# Tuning a minibinder against a viral thymidine kinase

A methionine projects from a helix of the target, a thymidine kinase from a viral metagenome, offering a flexible, nonpolar surface. Elsewhere in the site, a loop mixes valines with lysines and glutamate.

Target sequence: MPKLYFRYGTMNSSKTANLIMTAHNYKSLGKKVCIIKPCLDSRTEHVNSRALGDLEVDILVDEHTIINKLNPEISCVLVDEAQFLSERNIDNLRELTLTTPVICYGLRTDYKSKLFEGSKRLMEIADTIEEIKTVCVNCVEKKSIINAKYILKDNTKEIIFDGDESIDLGREEKYESMCWKCWNKHKITNYID

Starting minibinder, 84 residues: NDADTLSDEEFKKNLEDMKKFFALLLREFLEFLRLAGKASEDSDEDDKQDRKDIFEQYMKMFKDFFKWVPRIVKRYERYKKKQQ

A model of the two together, with the target as the first chain:
Amino acid sequence: MPKLYFRYGTMNSSKTANLIMTAHNYKSLGKKVCIIKPCLDSRTEHVNSRALGDLEVDILVDEHTIINKLNPEISCVLVDEAQFLSERNIDNLRELTLTTPVICYGLRTDYKSKLFEGSKRLMEIADTIEEIKTVCVNCVEKKSIINAKYILKDNTKEIIFDGDESIDLGREEKYESMCWKCWNKHKITNYID
Amino acid sequence: NDADTLSDEEFKKNLEDMKKFFALLLREFLEFLRLAGKASEDSDEDDKQDRKDIFEQYMKMFKDFFKWVPRIVKRYERYKKKQQ
Repeated sequence: MPKLYFRYGTMNSSKTANLIMTAHNYKSLGKKVCIIKPCLDSRTEHVNSRALGDLEVDILVDEHTIINKLNPEISCVLVDEAQFLSERNIDNLRELTLTTPVICYGLRTDYKSKLFEGSKRLMEIADTIEEIKTVCVNCVEKKSIINAKYILKDNTKEIIFDGDESIDLGREEKYESMCWKCWNKHKITNYID
Repeated sequence: NDADTLSDEEFKKNLEDMKKFFALLLREFLEFLRLAGKASEDSDEDDKQDRKDIFEQYMKMFKDFFKWVPRIVKRYERYKKKQQ
């Protein structure tokens, strides 16, 4: 029986590059892939990376989309941004694996270090869970596991841990991956207030 | 050649996408090497293993990319012949 995979990484990891390379590997062998992305109020229909070309998305999925059957010619299903899928979407993908391998790519946790809905369900039912690792750019010792959110205030990074101080903004929100130790150091400083 | 399934326009797009992909992969790998070179030799063994795993992730991606190269060269030669 084909497997359900969850390949997670932080925002600066190579997860999108891995997805694109996997798609090209299948296509180079004359095989067809199905690329699935969640519908997130997004206007884009491509698997989009700042530095990797656009792959055309075959299916946009919302919580009402039923994706438990596909064209039998499809050799592999690749899912981008799987963290945003509903539990029902993930269960449909699990059913596809009766005939077809499904590889889900995404983040594990949000900027508050809480599991996304899709990531939670994938952690529960995937056959294989793989971490796409990257180094913490702050300490360079540990791997990154946190997707930190920050704003620039007076040339200083200010990490956002909870609430939405950035909501009333002329300020651009930014994201950076980091290890827990670096993230926690900033958390103690900011959270007390 | 036309046993390959790609049109000339699809081939040109794939070639550009593969060039962009390789440039990004190489830039990310070189940045990783720069950062990892700053890590202490006294790092604990789990942190060293994590950096080794990242290195191996890049090597696998380069290996997979280079499986493409012969196919690209063969298709490019057919593309050049059509332009004669």

That methionine, target Met21, initially lay against binder Phe21, Asp64 and Phe65. The binder's second helix also ran past the target loop spanning Lys133 to Lys143. All structures and outcomes here were predicted by computation, and none was measured in an experiment.

## Trial 1: Ser40Arg and Asp50Gln

Following Ser40Arg and Asp50Gln, predicted affinity decreased relative to the starting design. Binder Arg40 kept the backbone hydrogen bond to target Glu141, while Gln50 replaced a salt bridge to target Lys133 with a hydrogen bond. Losing that charge pairing was a plausible cost.

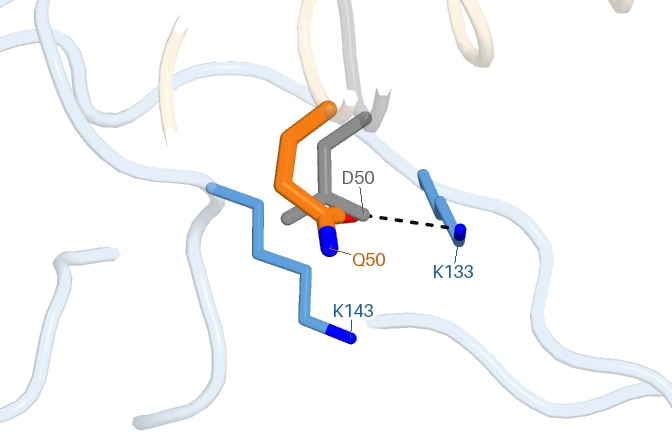
Asp50Gln is shown with the old side chain in gray, the new one in orange, and target Lys133 and Lys143 in blue. The close-ups each come from a single predicted structure, whose polar contacts are dashed; the text counts only contacts that most of the models share.

## Trial 2: Ala39Tyr and Asp47Tyr

Next came Ala39Tyr and Asp47Tyr, and modelled binding worsened greatly. Binder Tyr39 reached target Val140 and Glu141, but Tyr47 gave up the salt bridge to target Lys142. Binder Ser40 and Arg51 also lost their bonds to target Glu141, suggesting that the rings disturbed a polar network.

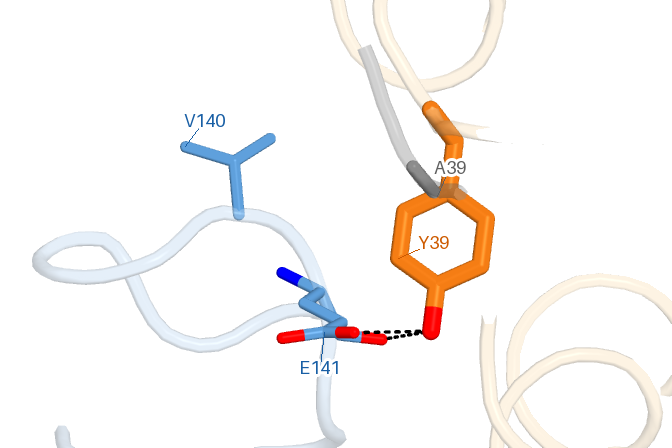
Ala39Tyr is shown with target Val140 and Glu141.

## Trial 3: Asp50Trp and Trp68Phe

Asp50Trp with Trp68Phe appeared to impair predicted binding severely. Binder Trp50 spread across the target loop but forfeited the salt bridge to its Lys133. Binder Phe68, lacking tryptophan's ring nitrogen, lost the hydrogen bond to target Asn25 and left His24 for Leu29. Either change could have been responsible.

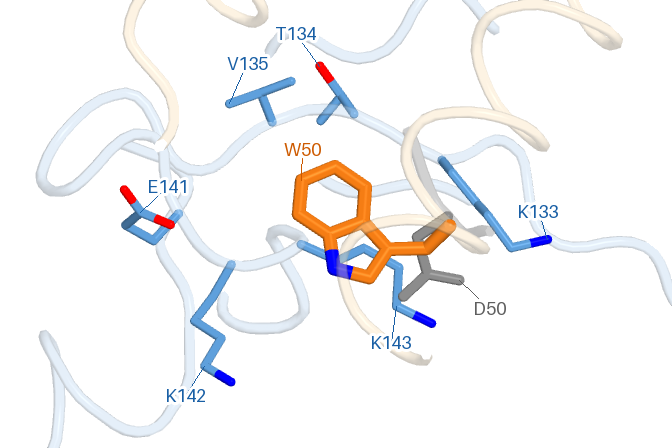
Asp50Trp is shown with target Lys133, Val135 and Glu141 to Lys143.

## Trial 4: Phe21Gln and Arg51Lys

Introduced together, Phe21Gln and Arg51Lys left computed affinity about the same and were not kept. Binder Gln21 traded target Ala17 and Leu52 for Ile20 while staying against Met21. Binder Lys51, still positive, preserved the salt bridge and hydrogen bond to target Glu141.

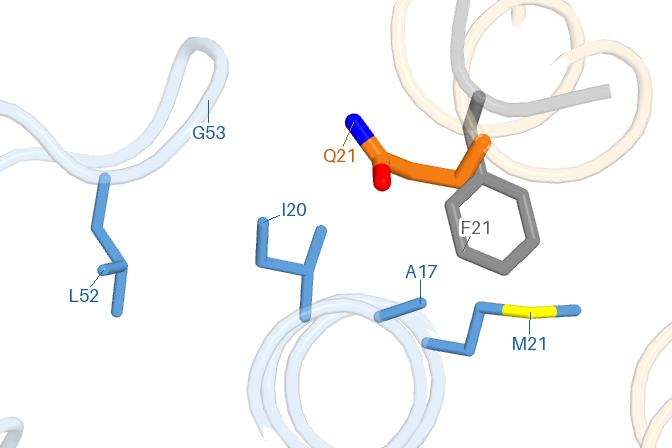
Phe21Gln is shown with target Ala17, Ile20, Met21 and Leu52.

## Trial 5: Phe21Tyr and Asp44Glu

After Phe21Tyr and Asp44Glu, predicted affinity was roughly maintained. Binder Tyr21 still lay against target Ala17 and Met21. The longer Glu44 formed a salt bridge with target Lys142, but the pair brought no clear benefit and was set aside.

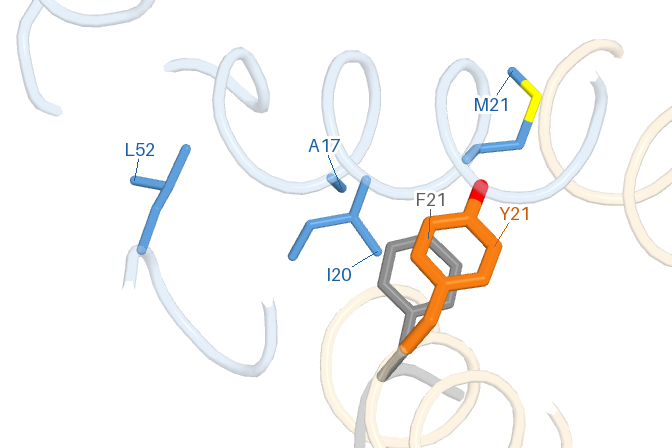
Phe21Tyr is shown with target Ala17, Ile20, Met21 and Leu52.

## Trial 6: Asp47Gln and Asp64Phe

For Asp47Gln and Asp64Phe, the modelled consequence was weaker binding. Binder Phe64 added contact with target Asn25, while neutral Gln47 stayed beside target Lys142 without a salt bridge. As in trial 2, the missing charge may have mattered.

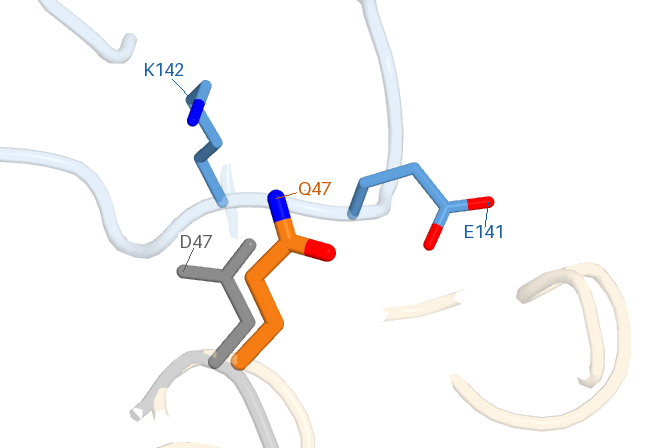
Asp47Gln is shown with target Glu141 and Lys142.

## Trial 7: Met61Leu and Asp64Gly

Met61Leu with Asp64Gly appeared to improve predicted binding, and both were carried forward in the best design so far. Binder Met61 had rested on target Ala17, whereas Leu61 also reached Met21, which position 64 now only grazed. Removing the aspartate may have let a nonpolar side chain take its place against the methionine.

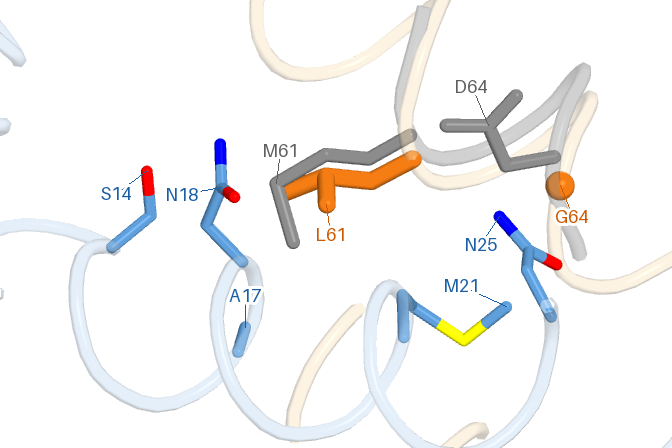
Met61Leu and Asp64Gly are shown with target Ala17, Asn18, Met21 and Asn25.

## Trial 8: Asp50Phe and Leu61Val

Placed in this new background, Asp50Phe and Leu61Val gave much lower computed affinity. Binder Phe50 touched more of the target loop but could not form a salt bridge with its Lys133. The shorter Val61 no longer reached target Ala17.

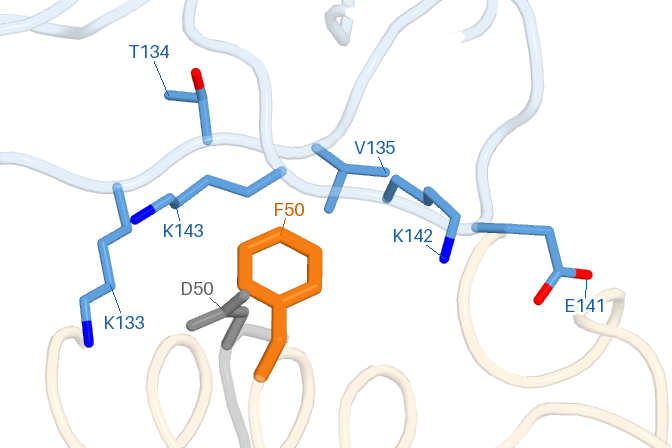
Asp50Phe is shown with target Lys133 to Val135, Lys142 and Lys143.

## Trial 9: Phe32Met and Ile54Met

Following Phe32Met and Ile54Met, predicted affinity fell below that of the best design so far. Binder Met32 lost the ring's contact with target Val135, while binder Met54 kept isoleucine's partners and added target Lys143. Flexible chains may have covered the valine less well.

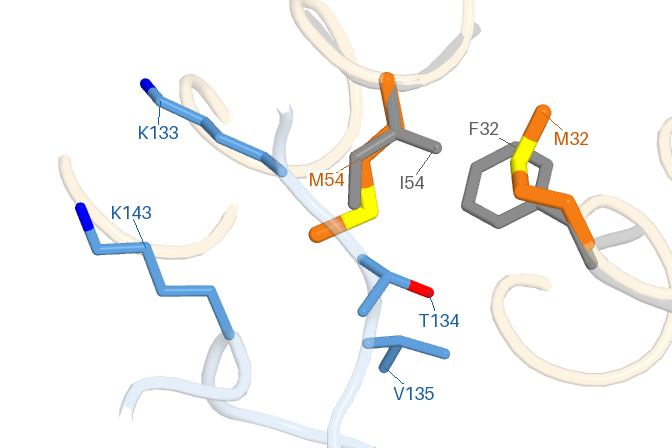
Ile54Met and Phe32Met are shown with target Lys133, Thr134, Val135 and Lys143.

## Trial 10: Phe21Lys and Ala39Leu

The next substitutions were Phe21Lys and Ala39Leu, and modelled binding worsened sharply. Binder Lys21 kept target Ile20 but lost Ala17 and Met21, perhaps because a charge suited this nonpolar patch poorly. Binder Leu39, like alanine, hardly met the target, yet binder Ser40 and Ser43 lost their hydrogen bonds to target Glu141.

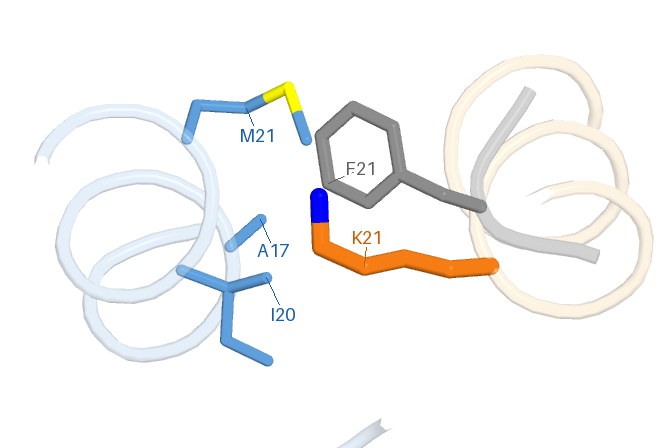
Phe21Lys is shown with target Ala17, Ile20 and Met21.

## Trial 11: Phe21Val and Ile54Gln

Phe21Val with Ile54Gln appeared to weaken predicted binding. The smaller binder Val21 fell short of target Ala17. Binder Gln54 exchanged packing against target Val135 for a hydrogen bond to its backbone, which perhaps did not repay the lost nonpolar contact.

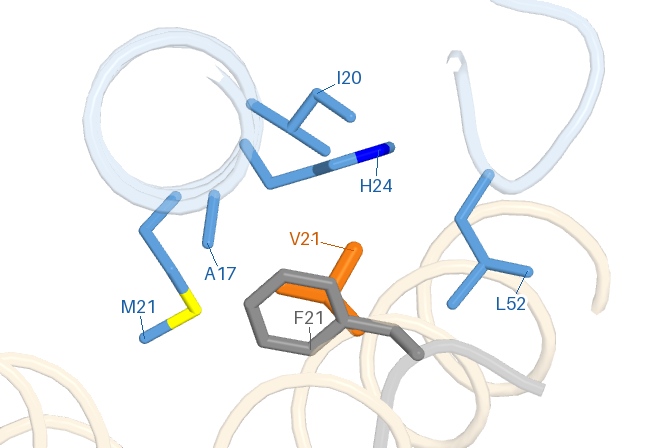
Phe21Val is shown with target Ala17, Ile20, Met21 and His24.

## Trial 12: Phe55Gly and Arg71Gln

Introduced into the binder, Phe55Gly and Arg71Gln gave improved computed affinity, and both joined the best design so far. Binder Gln71 lost arginine's hydrogen bond to target Ser28 but nestled against Ser28 and Leu29. Binder Tyr58 now met target Ser14, and the backbone of binder Gly64 hydrogen-bonded to target Asn25. The helix may have settled differently, though position 55 had no lasting target contact before or after, leaving its role unexplained.

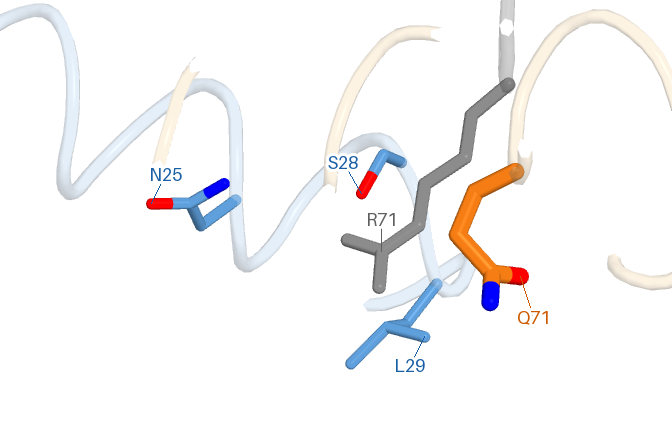
Arg71Gln is shown with target Asn25, Ser28 and Leu29.

## Trial 13: Phe21Asn and Phe32Tyr

After Phe21Asn and Phe32Tyr, predicted affinity dropped steeply. Binder Tyr32 still touched target Val135. Binder Asn21 gained a hydrogen bond to target His24 but abandoned Ala17 and Met21, making it the likelier cause.

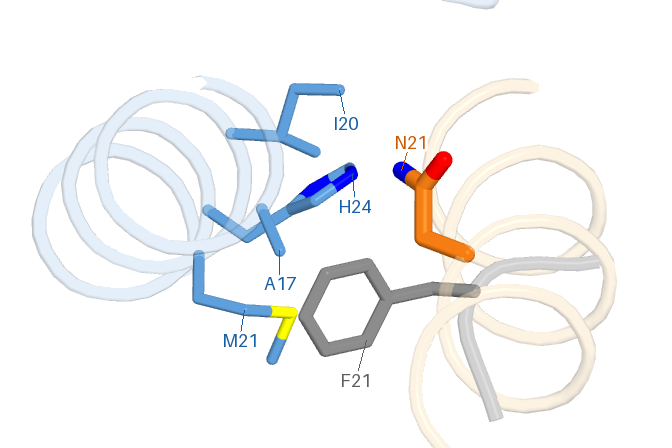
Phe21Asn is shown with target Ala17, Ile20, Met21 and His24.

## Trial 14: Ala3Asn and Trp68Leu

For Ala3Asn and Trp68Leu, the modelled result was poorer binding. Binder position 3 went from skimming target Gly30 to making no lasting contact. Binder Leu68 kept target Met21 and His24 but lost Ser28, suggesting that tryptophan's breadth was useful.

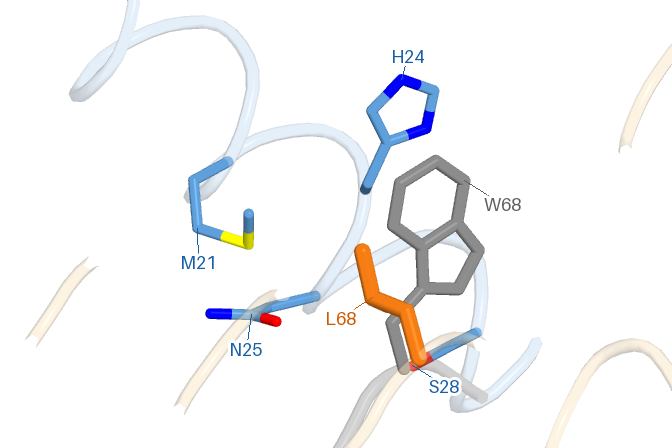
Trp68Leu is shown with target Met21, His24, Asn25 and Ser28.

## Trial 15: Lys38Trp and Leu61Met

Lys38Trp with Leu61Met appeared to impair predicted binding. Binder position 38 remained at the fringe of the interface. Restoring methionine at 61 kept target Ala17 but lost Asn18 and Met21, consistent with leucine having contributed in trial 7.

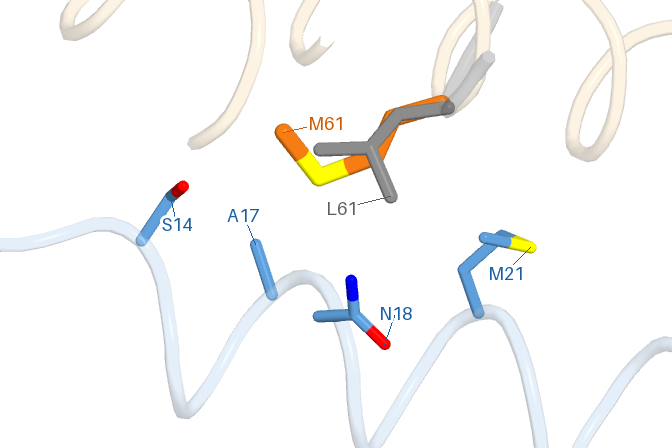
Leu61Met is shown with target Ser14, Ala17, Asn18 and Met21.

## Trial 16: Ala3Val and Gln71Leu

Together, Ala3Val and Gln71Leu gave a badly compromised computed affinity. Binder Val3 found no stable partner, while Leu71 lost target Leu29 and scarcely reached Ser28. The contacts that binder Tyr58 and Gly64 had gained in trial 12 also disappeared, hinting at a shift along the helix.

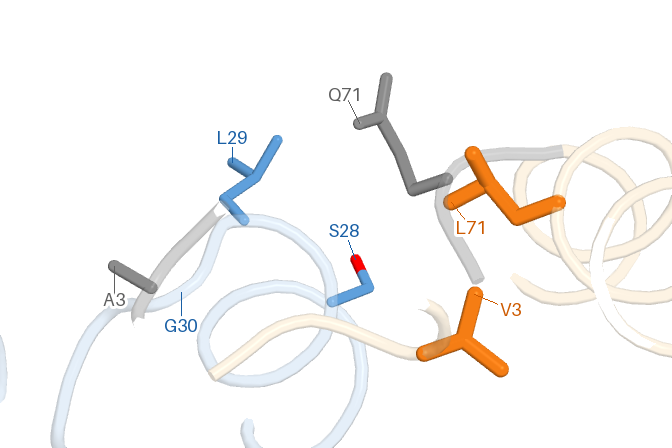
Gln71Leu and Ala3Val are shown with target Ser28, Leu29 and Gly30.

## The resulting design

The best design overall came from trial 12. It carried Phe55Gly, Met61Leu, Asp64Gly and Arg71Gln, and was predicted to bind far better than the start, with a confidently modelled interface.

Final sequence: NDADTLSDEEFKKNLEDMKKFFALLLREFLEFLRLAGKASEDSDEDDKQDRKDIGEQYMKLFKGFFKWVPQIVKRYERYKKKQQ

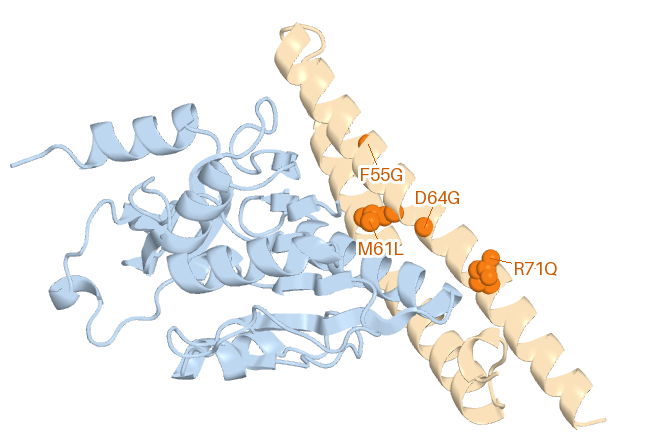
The whole final complex is shown with the target in pale blue, the binder in pale orange, and side chains that differ from the start as orange spheres.

## What this target wants from a binder

Substitutions always came in pairs, so preferences at single positions remained inferences.

Along the target helix, the predictions favored binder Leu61 spanning target Ala17 and Met21, with glycine at 64, a broad tryptophan at 68 and glutamine at 71. Binder position 21 suited phenylalanine and tolerated tyrosine or glutamine, so a ring did not seem essential. Designs with valine there fared worse, and those with lysine or asparagine, which lost target Met21, fared far worse.

Along the target loop, the predictions favored binder Asp47 and Asp50 paired with target Lys142 and Lys133, respectively. They also favored binder Phe32 and Ile54 against target Val135, and hydrogen bonds from binder Ser40, Ser43 and Arg51 to target Glu141.

The predictions argued against trading those aspartates for amides or bulky rings, shortening binder Leu61 or Trp68, or assuming that an added contact would make up for a lost one.